# Editing a minibinder against the molybdopterin synthase sulfur carrier subunit

The target is a bacterial molybdopterin synthase sulfur carrier subunit.

Target sequence: MTVTVRVPAALRALAGGRSELAAPAGRLRDVLDAVGRESPALLERVVDAGALRRHVNVFVNDEDVRFRELLDTPVRDGDRVTIVPAIGGGW

Starting binder sequence: SSEEEREREIRRVRREMEKLFQLVIRAKVERRVLRILRRNGGNLSADEIERLKERLRRQYERRYAKQFEKDFRRVVRQMQ

Predicted structure:
């Protein structure tokens, strides 16, 4: 369980004030599901009906998953997942 | 000393937000470049692509600079 999910300042209230959450390696959907078990509100901000919301960006090691396999993107031990709301959308 | 600690935290948050801003700008640029390449049948050289990326980066930075500062002030206000 060595994936770090980074939560920007604007969303930290949804994560109990934490800037980072830990999750097991797997597909991005599994990482986000683990996050959602701890912070359902954060998951709801990121995923809707099994898809990434349009007004959020999710990066694995600085690569936007929209240029990868979206929720099927592999996330390995030591990877960082960064959640960033769209500019103007509540950083 | 407490005011100094707050000022350091504000600077740290600013640096974090600047890094995230650049990640989002890069994603917007990459998306736009792919759209342009799809339209032009992929007929841009590597040099042309790099110049286009730099032009788009500056354009998006200018376009969203005011909103970034507004969001930053909002975050700082919430730290009080």
């Amino acid at each position: 369980m060595t994936v770090t999910v980074r939560v920007p300042a604007a969303l930290r209230a949804l994560a109990g004030g934490r800037s980072e959450l830990a999750a097991p390696a797997g597909r991005l959907r599994d990482v986000l599901d683990a996050v959602g078990r701890e912070s359902p509100a954060l998951l709801e901000r990121v995923v809707d009906a099994g898809a990434l919301r349009r007004h959020v960006n999710v990066f694995v090691n600085d690569e936007d998953v929209r240029f990868r396999e979206l929720l099927d993107t592999p996330v390995r031990d030591g990877d960082r997942v960064t959640i960033v709301p769209a500019i103007g959308g509540g950083w | 000393s407490s005011e100094e600690e707050r000022e350091r935290e504000i600077r740290r948050v600013r640096r974090e937000m600047e890094k995230l801003f650049q990640l989002v700008i890069r994603a917007k640029v990459e998306r736009r470049v792919l759209r342009i390449l799809r339209r032009n049948g992929g007929n841009l050289s590597a040099d042309e692509i790099e110049r286009l990326k730099e032009r788009l980066r500056r354009q998006y930075e200018r376009r969203y600079a005011k909103q970034f500062e507004k969001d930053f002030r909002r975050v700082v206000r919430q730290m009080q």

All structures and outcomes here are predicted rather than measured, and real binding may differ.

## D71L

In simulations of the complex, the D71L mutant is predicted to bind less favorably than the starting design, which remains the incumbent. On binder helix 2, D71 hydrogen-bonds to target W91 and rests against it. Leucine's side chain cannot form such a bond, and the mutant has no reliable placement on the target, suggesting that polarity matters here.

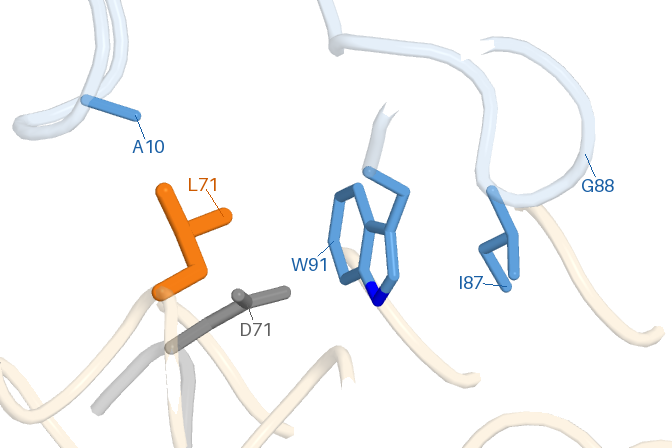
D71L, with the old side chain in gray, the new one in orange and target A10, I87, G88 and W91 in blue. The close-ups each come from a single predicted structure, whose polar contacts are dashed; the text follows the consensus of the predictions, so the two can differ.

## M17P

The prediction for M17P is a setback. M17, on binder helix 1, lies against target W91, whereas the proline mutant's position is uncertain. Proline lacks a backbone amide hydrogen and probably disturbs the helix.

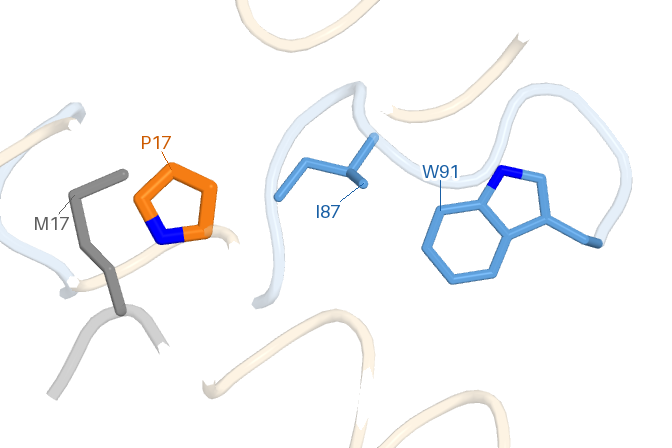
M17P with target I87 and W91.

## E16Y and L20Q

The E16Y, L20Q mutant is expected to lose affinity. In the incumbent, E16 forms a salt bridge with target R12, and L20 sits against target P8, V84 and W91. The edits remove a charge and a nonpolar side chain together, and no dependable complex emerges, so neither can be blamed alone.

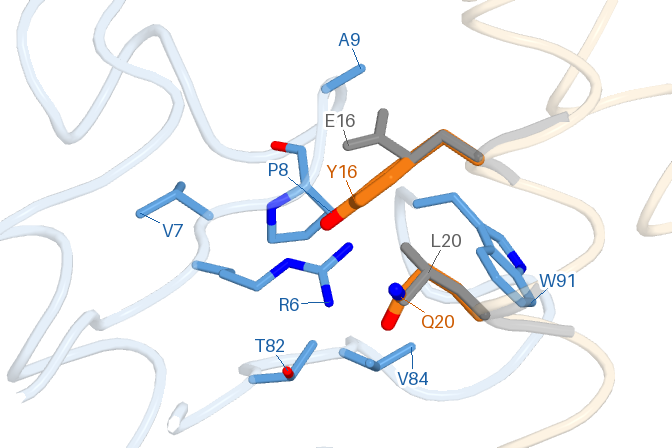
E16Y and L20Q laid onto the incumbent's pose, with target R6, V7, P8, A9, T82, V84 and W91.

## L23E

The computed consequence of L23E is weakened binding. Binder L23 touches target F59 and D62, while the mutant cannot be placed with confidence. Glutamate is plausibly a poor partner for both the aromatic ring and the nearby acid.

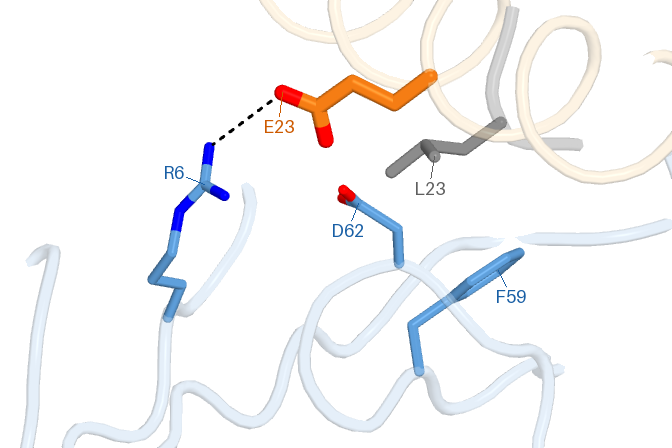
L23E with target R6, F59 and D62.

## A27R

The A27R mutant's modelled grip is looser than before. The methyl group of binder A27 fits against target F59 and D64. Arginine could in principle pair with that aspartate, but no clear binding mode appears, perhaps because it is too long for the space.

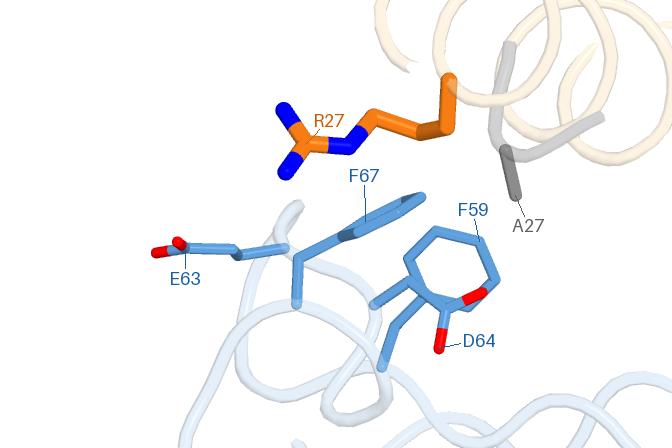
A27R with target F59, E63, D64 and F67.

## E16L

In complex with the target, the E16L mutant is predicted to bind about as favorably as the incumbent, and it is not kept. The salt bridge to target R12 disappears, and the binder takes a different pose in which L16 meets target F59, D62 and T82. The tie therefore compares different arrangements and says little about the salt bridge itself.

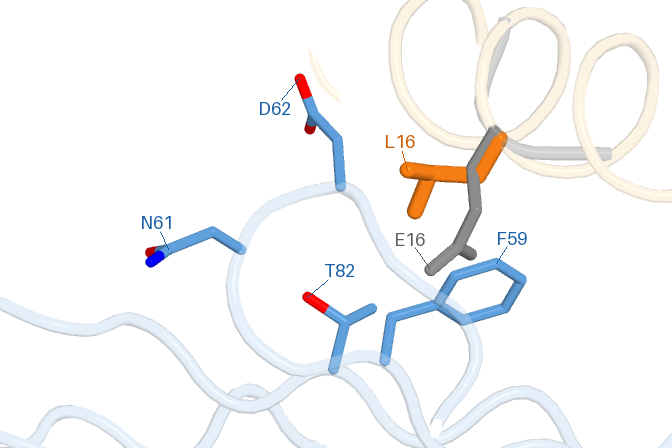
E16L, with the old binder laid onto the new pose, beside target F59, N61, D62 and T82.

## L23A

L23A amounts to a predicted setback. Alanine lacks the reach that lets binder L23 meet target F59 and D62, and the docking becomes uncertain. Together with L23E, this suggests that the position needs nonpolar bulk.

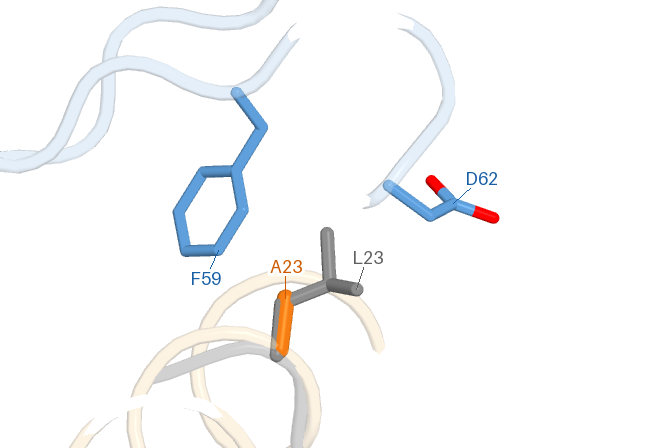
L23A laid onto the incumbent's pose, with target F59 and D62.

## Q67T

The Q67T mutant is expected to keep roughly the incumbent's affinity and is not adopted. On binder helix 2, glutamine touches target I87 and G88, while the shorter threonine reaches only I87. The contact with G88 seems to contribute little.

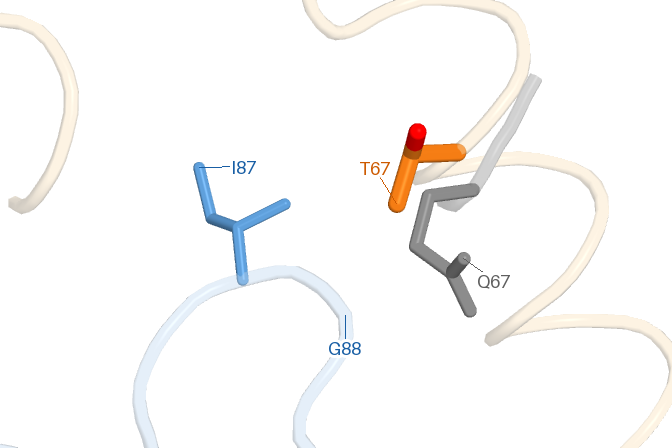
Q67T with target I87 and G88.

## D71Y

The modelled consequence of D71Y is weakened binding. Aspartate's hydrogen bond and packing with target W91 give way to a poorly defined complex. With leucine and tyrosine both faring worse, a small or acidic side chain appears to suit this position.

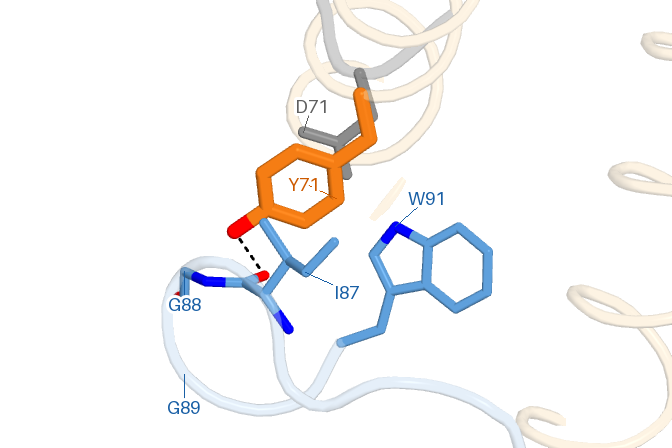
D71Y with target I87, G88, G89 and W91.

## L34I

The predicted grip of L34I is about as tight as before, and the binder keeps L34. Both isomers lean on target F67, so this nonpolar contact seems indifferent to where the side chain branches.

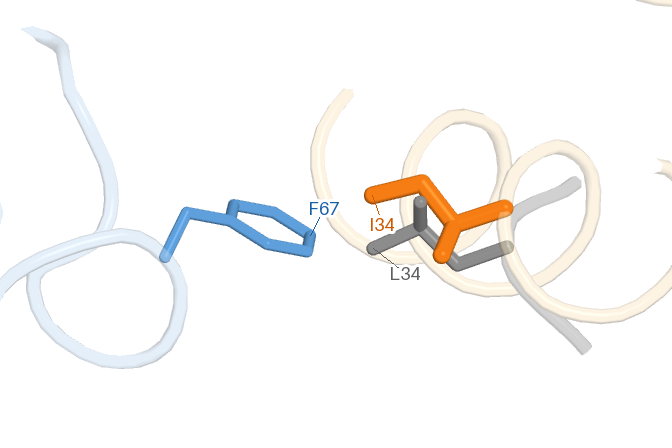
L34I with target F67.

## V13A

In the simulated complex, the V13A mutant is expected to bind about as favorably as the incumbent, which is still the starting design. Binder V13 only grazes target A9, and alanine makes no lasting contact, so there is apparently little to lose.

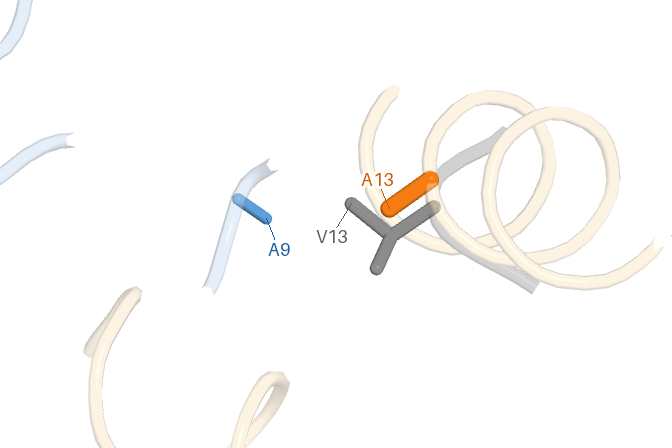
V13A with target A9.

## L20E

The prediction for L20E is a large improvement, and this mutant becomes the incumbent. Like leucine, binder E20 lies against target P8 and V84, but it no longer touches target W91. Binder M17 and D71 also lose their contacts with W91, including the hydrogen bond.

Glutamate's methylene groups can preserve nonpolar packing while its charged tip stays solvated. No new salt bridge or hydrogen bond appears, however, and the contacts do not explain the gain.

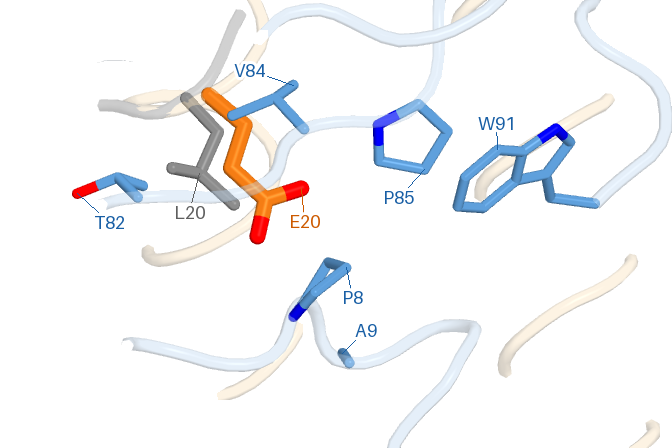
L20E with target P8, A9, T82, V84, P85 and W91.

## R31M and Y64I

The R31M, Y64I mutant is expected to lose affinity, and both edits are dropped. Binder position 31 touches target F67 before and after, as position 64 does target I87. Arginine and tyrosine may cover these partners better with their flat groups, but the pairing hides which edit matters.

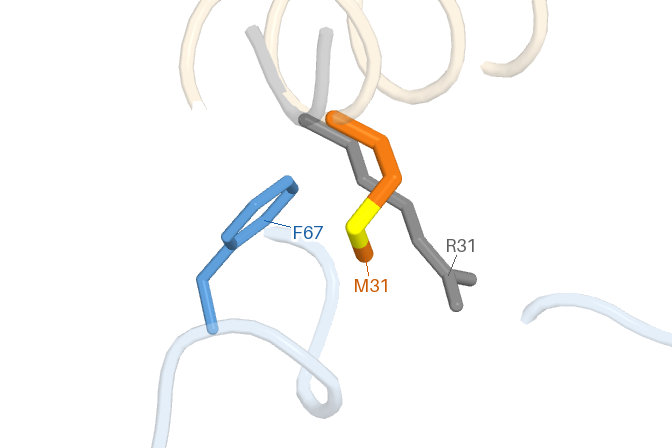
R31M with target F67.

## F21W

The computed consequence of F21W is essentially preserved binding, and F21 stays. Either aromatic ring rests on target I87, so there seems to be room for the larger one. Binder E20 gains a hydrogen bond to the backbone of target A9, without evident net benefit.

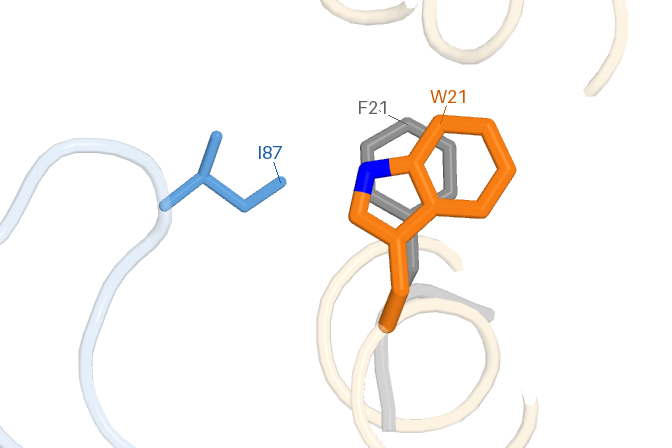
F21W with target I87.

## A27S

The A27S mutant's modelled grip is tighter than before, and the edit joins L20E in the incumbent. Alanine at this stage touches only target D64. Serine keeps that contact, donates a hydrogen bond to D64 and also reaches target F59. Its hydroxyl probably supplies a partner for the acid in a space too tight for arginine.

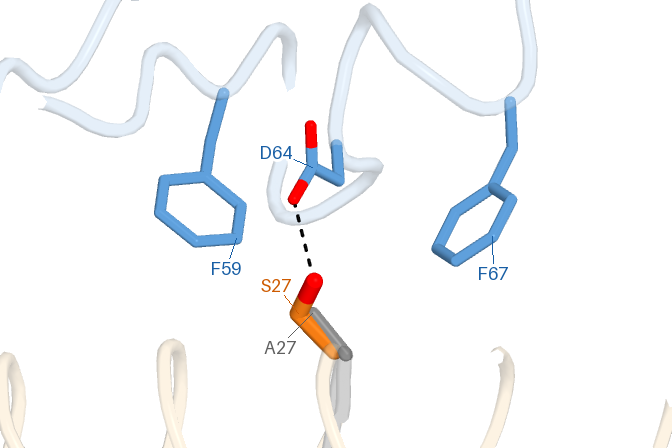
A27S with target F59, D64 and F67.

## R15A and Q67G

In complex with the target, the R15A, Q67G mutant is predicted to bind more favorably than the incumbent, and both edits are carried forward. Binder position 15 has no persistent target contact with either side chain. Binder Q67 lies against target I87 and G88, which glycine merely brushes. These contacts do not account for the improvement, and neither edit can be credited separately.

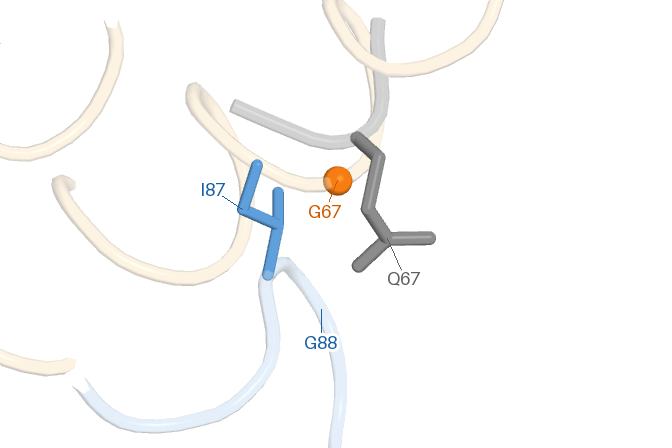
Q67G with target I87 and G88.

## V24I and R26F

Together, V24I and R26F are a predicted setback and are discarded. Binder I24 retains valine's contacts with target F59, V84 and I87 and adds target N57. Binder R26 hydrogen-bonds to the backbone of target D62, whereas phenylalanine scarcely reaches that residue.

Elsewhere, binder E20 gains a hydrogen bond to the backbone of target A9, binder L23 meets target T82, and binder V75 leaves target A9. Losing arginine's bond may outweigh the additions, or isoleucine may crowd the interface.

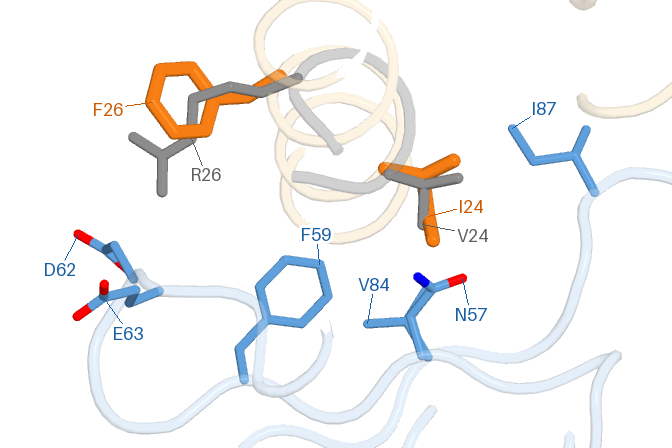
V24I and R26F with target N57, F59, D62, E63, V84 and I87.

## Y64K

The Y64K mutant is expected to keep about the same affinity, and the incumbent stands. Lysine contacts target I87 as tyrosine does, presumably through its aliphatic stem. An aromatic ring therefore seems unnecessary at binder position 64.

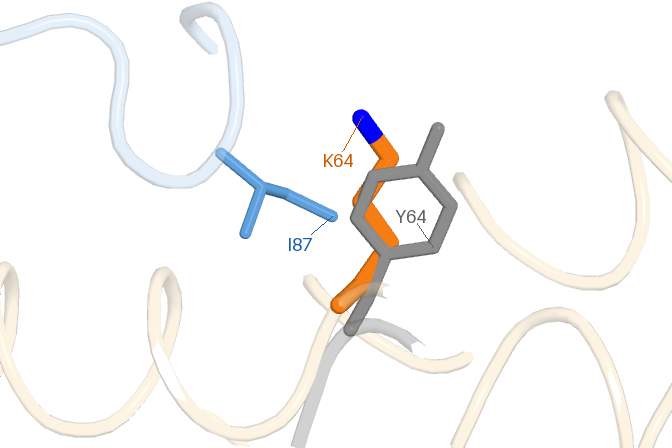
Y64K with target I87.

## The design with R15A, L20E, A27S and Q67G

The best design overall carries these four edits. It is predicted to bind far better than the start, with a confidently modelled interface.

Final binder sequence: SSEEEREREIRRVRAEMEKEFQLVIRSKVERRVLRILRRNGGNLSADEIERLKERLRRQYERRYAKGFEKDFRRVVRQMQ

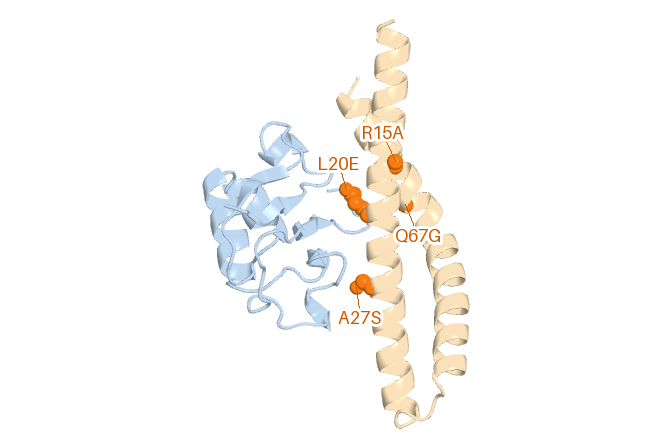
The whole final complex, with the target in pale blue, the binder in pale orange and the edits R15A, L20E, A27S and Q67G as orange spheres.

## What the predictions favor

Binder helix 1 carries most of the interface. Its nonpolar F21, L23 and V24 cover the patch formed by target F59, V84 and I87, while binder E30, R31 and L34 meet target F67. Binder E16 adds a salt bridge to target R12, and binder R26 a hydrogen bond to the backbone of target D62. The clearest preferences are glutamate at binder position 20, beside target P8 and V84, and a small hydrogen-bond donor, serine, at 27, facing target D64.

On helix 2, binder position 64 accepts tyrosine or lysine against target I87. In the final design, binder D71 and R74 hydrogen-bond to the backbone of target G88 and G90, respectively. Both also touch target W91, as does binder V75, which reaches target A9 and A10 as well. Alanine at binder position 15 and glycine at 67 are favored together, with their separate effects unknown.

The predictions argue against proline at binder position 17, alanine or glutamate at 23, arginine at 27, and leucine or tyrosine at 71. They also disfavor the pairs E16Y with L20Q, R31M with Y64I, and V24I with R26F. Extra contacts alone are a poor guide to predicted affinity for this target.